# Mutations in a minibinder against a Morganellaceae Immunity protein 30 domain-containing protein

The target was an Immunity protein 30 domain-containing protein from Morganellaceae.

Target sequence: MMEKSIAVLREQLDNYIQNGYLDINSFDNPDDEAAEALTELSCTDKALCEQYCRLILESSEIGDTYLDSRCLAHLFDLNKKYSLEYVQKNVLNMSAPVLEATMEGLDMYSKTPFRTHFSTELIVNIKKRYDELASDDAIKDMLDYSYEWFERMYLIPAGLPKD

Starting binder sequence: GFSRLSYSEAREIAEEVAVPFRKRRFRARDVLEYLYEDMGFPPEDVRMIYRIAKVIVESEDRRALRRRR

This is the structural model for those sequences.
Amino acid sequence: MMEKSIAVLREQLDNYIQNGYLDINSFDNPDDEAAEALTELSCTDKALCEQYCRLILESSEIGDTYLDSRCLAHLFDLNKKYSLEYVQKNVLNMSAPVLEATMEGLDMYSKTPFRTHFSTELIVNIKKRYDELASDDAIKDMLDYSYEWFERMYLIPAGLPKD
Amino acid sequence: GFSRLSYSEAREIAEEVAVPFRKRRFRARDVLEYLYEDMGFPPEDVRMIYRIAKVIVESEDRRALRRRR
């Protein structure tokens, strides 16, 4: 596999943001292609990756919920303070993929000093949103592994009800 | 973290781990434990490989759903 240059990745992501495709000749799903391009960019130019992730995640018109979840996943690694602010603001309205990325992000920091910034209010709101979304069995199946870890690492230790 | 994998190297590893985990749903802890404990990668490389593998698995799942519809 040949790695794309930063210039190529930038051109492709700019095109995706402006026109909805990375390569006009591609027949693949552009949201999936954007997720792949961001993942490659995260390995070569973290600052630029962060810029695109924030732009996409903050826009309701760019990308689907899958791509939003991938952007948030990158941002937890690239800018944890921004990610904390984002999840605190948005948790009660998150889609299932974004909630999964949120719980995975909290898990990333569960054994670090940064954990102390995840407030009781955030933890309660994650549980509340999970309870709403998990009423659908397919979504419950998607979220359960991440939620089990979230429950063990955050909910129980905070003395909050598991139900 | 002392060594850094290129994207191509990390993707090759990610493709290998994505295959055995696909049919049981991708599980973050299983992949992370394998990469860290069994393969001995430093944490930065583990996270990179995991994120690539997640994209591979989810893209394949999404292609499968589109074909069914």

All structures and binding changes described here came from computational prediction, and none was measured.

## Mutant 1: V55K

In the model, V55K seemed to diminish affinity sharply relative to the starting design, which served as the first reference. V55, in the binder's third helix, had only grazed target E36, T39, Y66 and R70. With lysine there, the binder could not be placed reliably on the target. A long, charged side chain may have been hard to accommodate in that space, especially near target R70. The mutation was dropped.

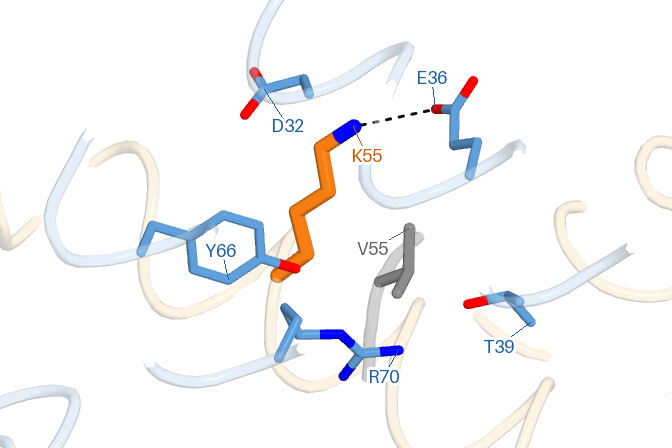
V55K beside target D32, E36, T39, Y66 and R70, with the old side chain in gray, the new one in orange and target residues in blue. Dashes in these pictures mark polar contacts in a single prediction; the text counts only contacts that most of the models share.

## Mutant 2: R63H

On this prediction, R63H would have made binding weaker. R63, further along the binder's third helix, had made only glancing contact with target D28, and the mutant had no dependable pose. So light a contact explained little, although a shorter, mostly neutral histidine could have forfeited some attraction to the aspartate. The reference kept R63.

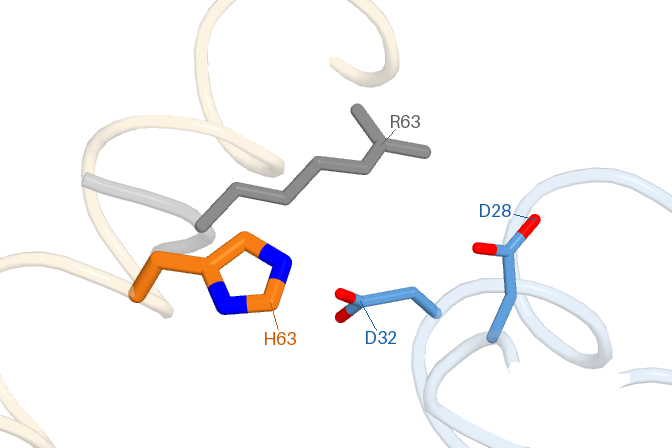
R63H laid onto the reference pose, with target D28 and D32.

## Mutant 3: R62L

With R62L applied to the binder, binding was predicted to go down. From the third helix, R62 had formed salt bridges with target D32 and D64 and rested against target Y66. The mutant's placement was uncertain. Leucine could in principle lie against a tyrosine but could not pair with either acid, which suggested that charge mattered here. R62 was retained.

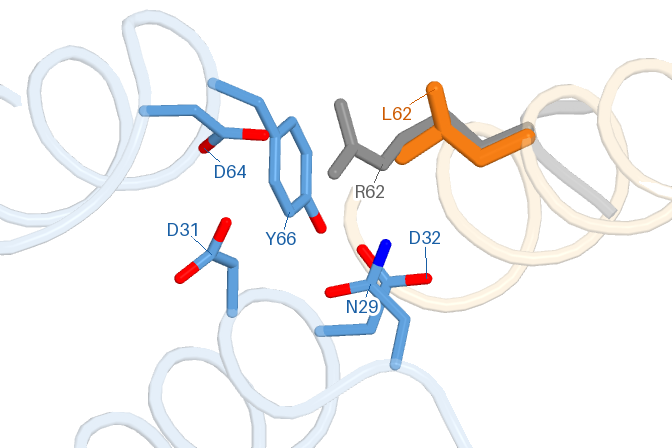
R62L superimposed on the reference pose, near target D32, D64 and Y66.

## Mutant 4: K54H and R62Y

Given K54H and R62Y, the binder was expected to bind the target far worse. Its K54 had paired with target E100 and E104, despite lying close to the positive target R70, while its R62 had paired with target D32 and D64. No clear binding mode emerged for the mutant. Removing positive charge from two acidic sites along the third helix was a plausible cause, but the share of each mutation was unknown. Neither was kept.

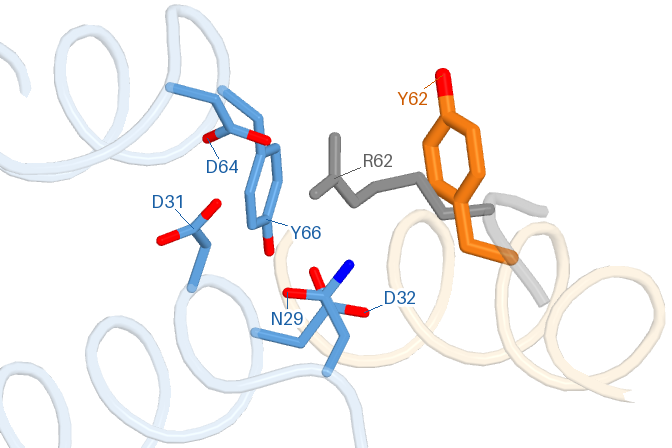
R62Y laid onto the reference pose, near target D32, D64 and Y66.

## Mutant 5: Y7Q and R27Y

For this binder, Y7Q with R27Y hindered predicted binding. Y7, in the first helix, had spread across target E3, T39, E40 and C43, and R27, in the loop before the second helix, had leaned on target Y145. The new complex was too uncertain to yield contacts. Glutamine may have been a poor substitute for the broad ring at position 7, though the loop mutation could also have been responsible. Both were discarded.

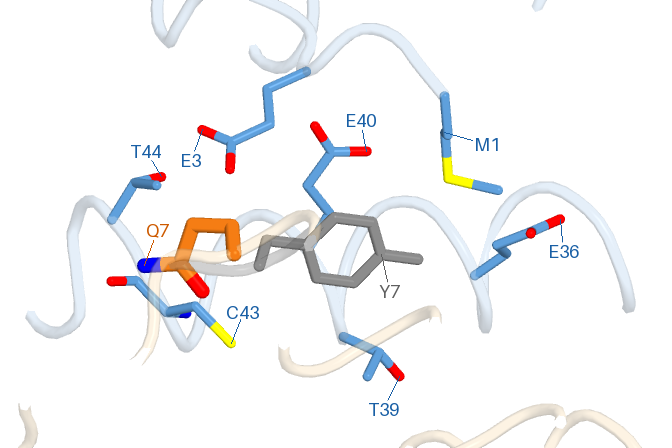
Y7Q overlaid on the reference pose, among target residues including E3, T39, E40 and C43.

## Mutant 6: R62N and R66K

The mutant carrying R62N and R66K showed a large predicted affinity loss. Both arginines, late in the binder's third helix, had formed salt bridges to target D32. Binder R62 had also reached target D64, and binder R66 had lain against target N29. The mutant did not settle into a trustworthy pose. Asparagine removed a charge, while lysine kept one but gave up arginine's broad hydrogen-bonding group, so either could have contributed. The reference was unchanged.

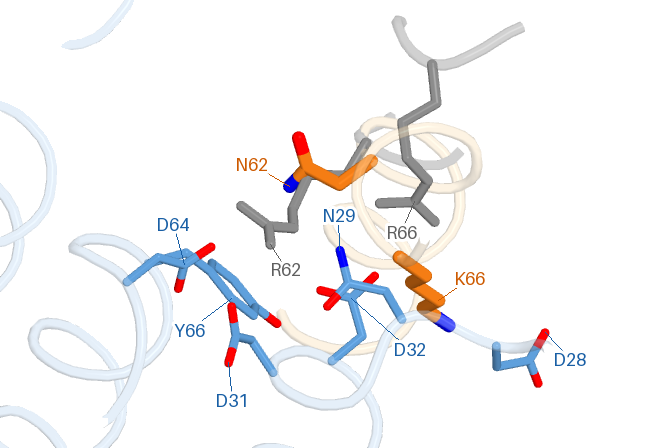
R62N and R66K laid onto the reference pose, near target N29, D32, D64 and Y66.

## Mutant 7: R27H

R27H seemed to enhance modelled affinity greatly. The loop histidine rested on target Y145, as the arginine had. Elsewhere, binder Y7 gained a hydrogen bond to target E36 while losing contact with target C43, and binder R29 no longer sat close to the like-charged target R152. A compact ring may have suited Y145 and let the binder seat more comfortably, although the local contact alone did not explain so large a gain. This mutant became the reference.

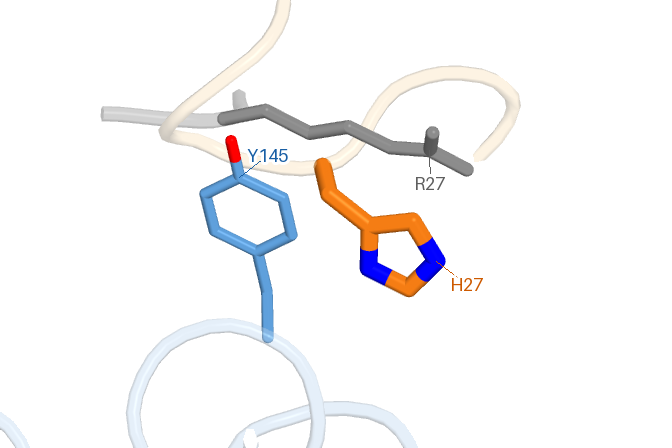
R27H beside target Y145.

## Mutant 8: R29H

On this prediction, R29H made binding stronger. In the reference, R29 of the second helix had formed a salt bridge with target D107 and contacted target Y145 and W149. Histidine kept the W149 contact and hydrogen-bonded to D107, but let go of Y145. Next to it, binder A28 came against target E104. A small polar ring apparently served both the acid and the tryptophan without needing a full charge. R29H was carried forward with R27H.

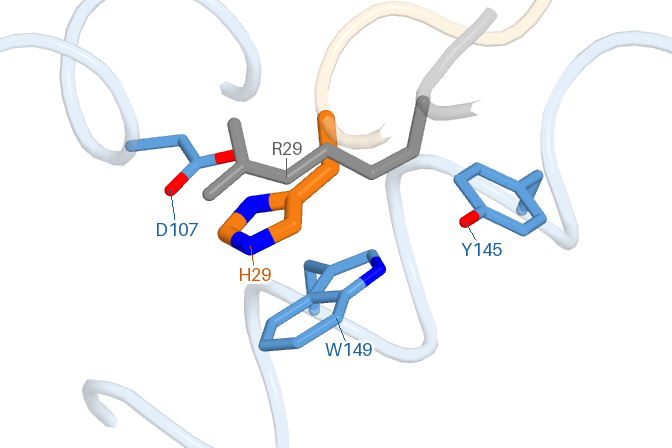
R29H with target D107, Y145 and W149.

## Mutant 9: R51L

When R51L was applied, computed binding went down. R51, in the binder's third helix, had lain along target A73, H74 and D77, with a hydrogen bond to H74 and a salt bridge to D77. Leucine still touched A73 and H74 but made neither polar interaction, and binder L32 and Y50 lost their packing against target M108. Nonpolar contact alone appeared insufficient at this site, and R51 stayed.

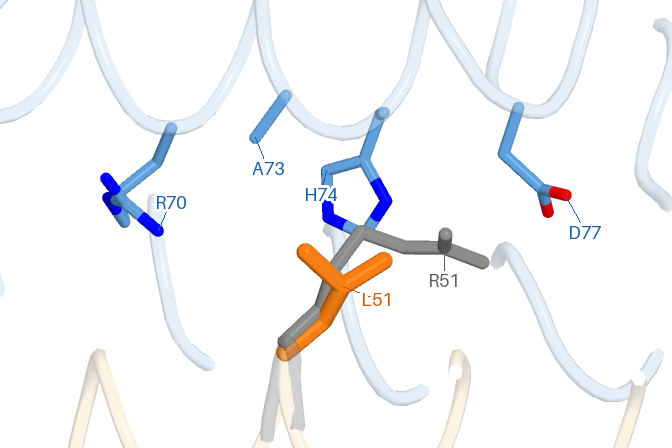
R51L with target R70, A73, H74 and D77.

## Mutant 10: R47F

A binder given R47F was predicted to bind the target worse. R47, early in the third helix, had made a salt bridge to target D77 and a hydrogen bond to target Y109 while lying against target M108. Phenylalanine retained only the M108 contact. Further along, binder E58 lost its salt bridge to target R70, though binder R66 gained one to target D32. The ring probably could not make up for arginine's polar interactions, and the mutation was not adopted.

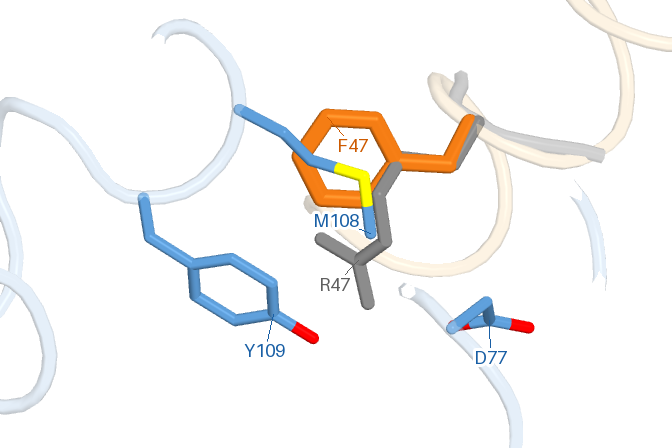
R47F with target D77, M108 and Y109.

## Mutant 11: Y50F and E58I

For this binder, Y50F with E58I helped predicted binding. Both lay in the third helix. F50 gave up the tyrosine's hydrogen bond to target E104 but remained against that residue and target M108. I58 preserved the contact with target Y66, shedding both a salt bridge to target R70 and a close approach to the like-charged target E100.

Relief of that repulsion, or a more hydrophobic partner for Y66, may have outweighed the lost polar bonds. Neither mutation was tested alone, so the gain belonged to the pair. Both joined R27H and R29H in the new reference.

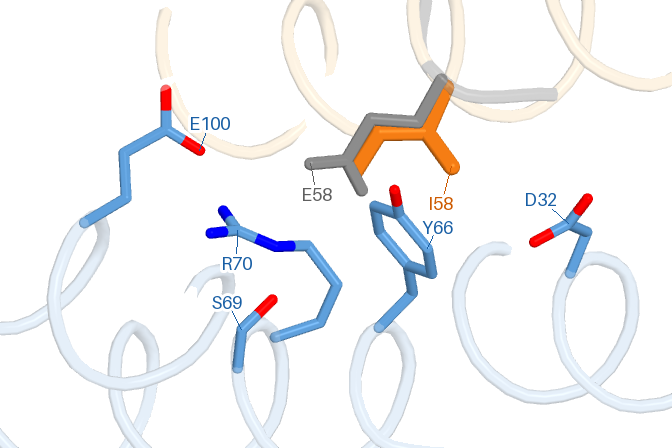
E58I among target D32, Y66, S69, R70 and E100.

## Mutant 12: R47F

On the updated reference, R47F gave a predicted affinity loss. This time the phenylalanine touched target D77, M108 and Y109, the same partners as the arginine, but without the salt bridge or hydrogen bond. Binder F2 picked up contacts with target K46 and L78, while binder R11 lost its salt bridge to target E36. The same outcome in two backgrounds strengthened the inference that position 47 needed polar chemistry as well as bulk. R47 was kept.

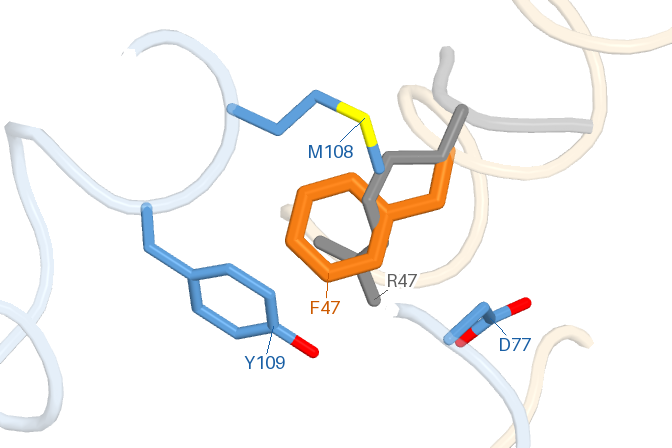
R47F beside target D77, M108 and Y109.

## Mutant 13: R51H

R51H seemed to diminish computed affinity. The histidine sat against target A73, H74 and M108 and hydrogen-bonded to target D77, whereas arginine had offered a salt bridge to D77 and a hydrogen bond to H74. A new salt bridge from binder E37 to target K111 did not rescue the mutant. Together with R51L, this suggested that D77 preferred a long, positively charged partner. The reference stood.

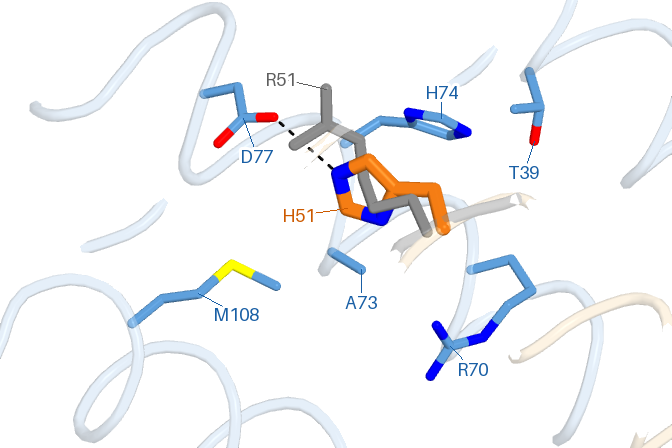
R51H near target A73, H74, D77 and M108.

## Mutant 14: H29W and K54R

On this prediction, H29W with K54R would have made binding much weaker. Binder W29 contacted target K111 and W149 but lost the histidine's hydrogen bond to target D107. Binder R54 maintained the salt bridges to target E100 and E104 and reached target Y145, yet brought its charge close to target R70. Binder A28 and L32 also came away from target E104 and D107, respectively. The larger side chains may have crowded this region, but their effects could not be separated. Neither was carried forward.

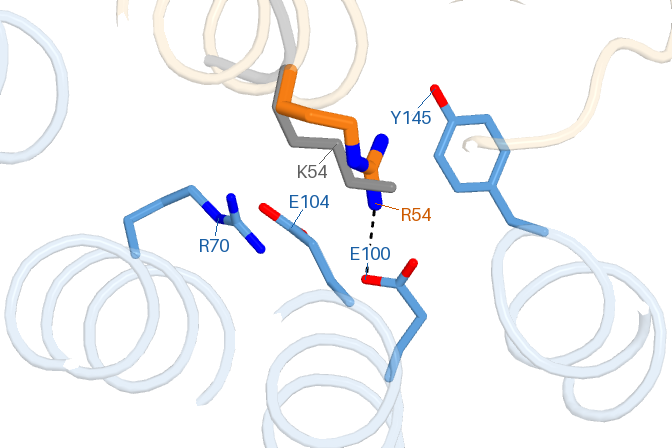
K54R with target R70, E100, E104 and Y145.

## Mutant 15: V55T and R67L

With V55T and R67L applied to the third helix, predicted binding stayed about flat. Threonine kept valine's contacts with target A35, E36 and T39 and lost the one with target R70, which binder I58 now touched. Binder position 67 had no consistent partner as either arginine or leucine. Set beside V55K, the result suggested that a small, branched shape suited position 55 and that a hydroxyl was tolerable, although opposing effects of the two mutations remained possible. The reference was not replaced.

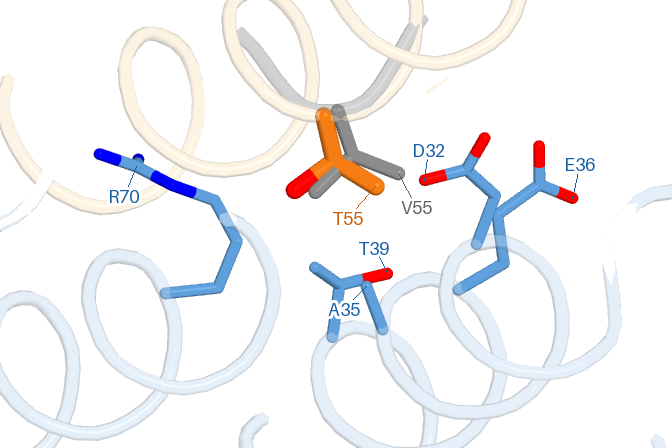
V55T among target D32, A35, E36, T39 and R70.

## Mutant 16: Y7F and R62F

Given Y7F and R62F, the binder was expected to bind the target much worse. F7 retained most of the tyrosine's contacts, including target M1, T39, E40 and C43. F62, however, left target D32, D64 and Y66 for target P97, E100 and M142 as the binder shifted. Loss of the arginine's salt bridges was the likelier cause, in line with R62L, but a cost from Y7F could not be excluded. Both mutations were dropped.

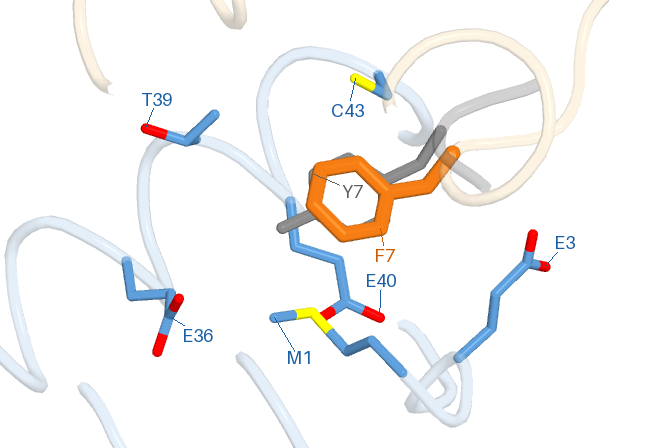
Y7F with target M1, E3, E36, T39, E40 and C43.

## Mutant 17: R51F

For this binder, R51F severely hindered modelled binding. Like leucine, phenylalanine touched target A73 and H74 without hydrogen-bonding to H74 or pairing with target D77. Here the binder also moved: its Y7 lost contact with target M1 and C43, and its R47 approached the positive target K46. A rigid, bulky ring may have added a poor fit to the cost of the missing charge. R51 remained in the reference.

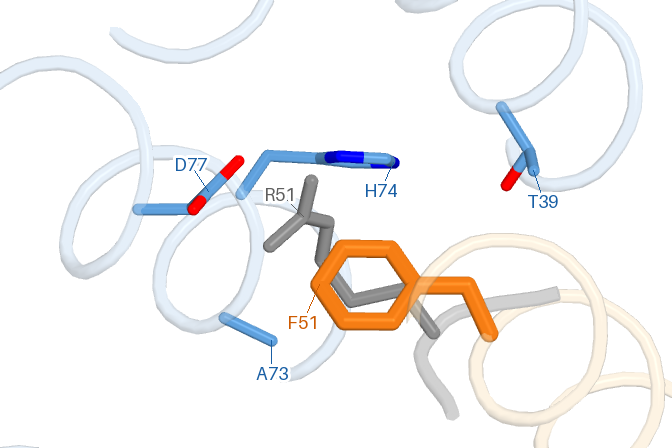
R51F with target T39, A73, H74 and D77.

## Mutant 18: R63Y

The R63Y mutant showed a large predicted affinity loss. Although binder R63 had scarcely reached target D28 in the starting design, the two formed a salt bridge in the current reference. Tyrosine found no stable partner, and at the other end of the helix binder R47 lost its hold on target Y109. As with R63H, the outcome pointed to a benefit from positive charge near D28. The mutation was rejected.

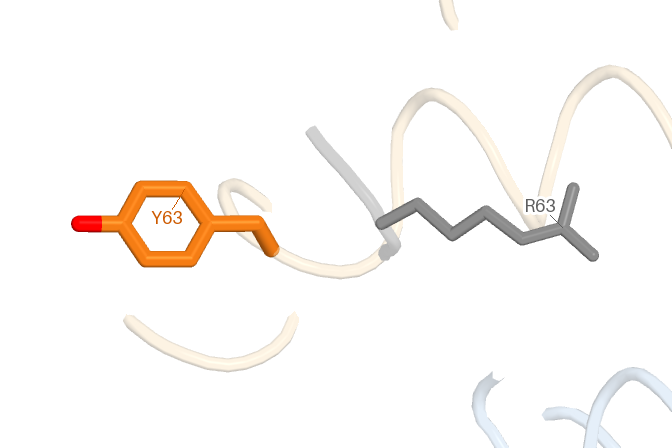
R63Y with the reference binder laid onto the new pose and no target residue near enough to be drawn.

## Mutant 19: I58N

I58N seemed to diminish predicted affinity greatly. Asparagine still touched target Y66, so the loss did not come from simply vacating the site. Elsewhere, binder S8 lost interactions with target E3 and binder A28 left target E104, while binder H27 and S59 gained hydrogen bonds to target E148 and D32, respectively. A polar amide was probably a poorer partner for the tyrosine ring than isoleucine, consistent with the earlier gain when Y50F and E58I arrived together. I58 was retained.

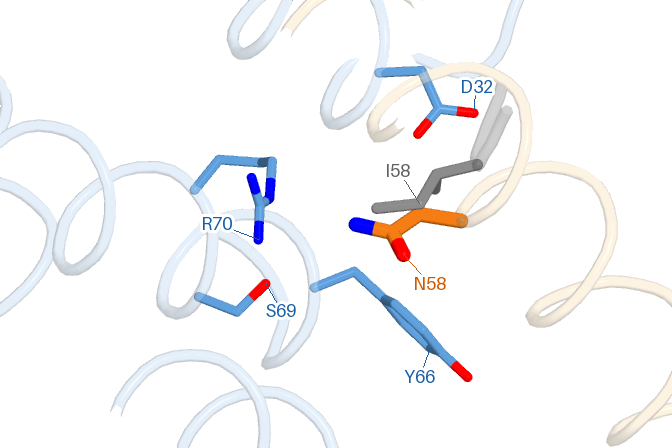
I58N with target D32, Y66, S69 and R70.

## The final design: R27H, R29H, Y50F and E58I

The best design overall was mutant 11, which carried R27H, R29H, Y50F and E58I. It was predicted to bind far better than the starting design, and its interface was modelled with confidence.

Final binder sequence: GFSRLSYSEAREIAEEVAVPFRKRRFHAHDVLEYLYEDMGFPPEDVRMIFRIAKVIVISEDRRALRRRR

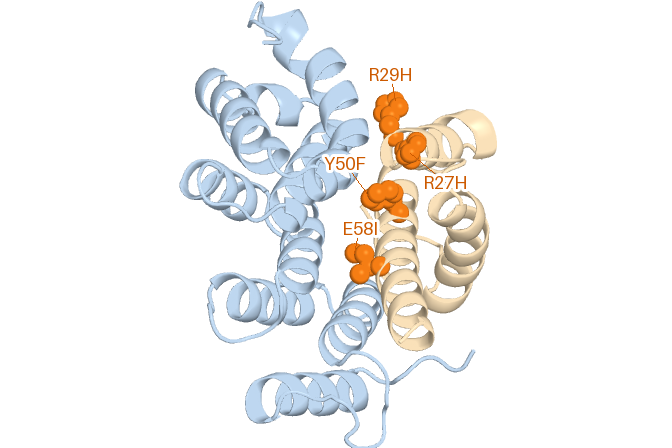
The whole final complex, with the target in pale blue, the binder in pale orange and the side chains that differ from the start as orange spheres.

## What the predictions favored for this target

The predictions favored a third helix that presented long, positive side chains to the target's acids. Binder R47 and R51 met target D77, binder R62 met target D32 and D64, and binder R63 met target D28. Each of these arginines was replaced on its own at least once, always at a cost to predicted binding. Binder K54 paired with target E100 and E104 and also appeared worth keeping, though it was changed only in double mutants.

Near the target's aromatic residues, compact and largely neutral side chains fared best: histidine at binder position 27 against target Y145, histidine at 29 against target W149 and D107, and isoleucine at 58 against target Y66. The favored design also placed aromatic rings at binder position 7, over target T39, E40 and C43, and at 50, against target E104 and M108, although neither position was tested separately. Binder position 55 suited a small, branched residue, either valine or threonine.

The predictions argued against lysine at binder position 55, asparagine at 58, and the combination of tryptophan at 29 with arginine at 54. Most consistently, they disfavored trading the salt-bridging arginines at 47, 51, 62 and 63 for neutral side chains, even where the replacement still touched the same target surface.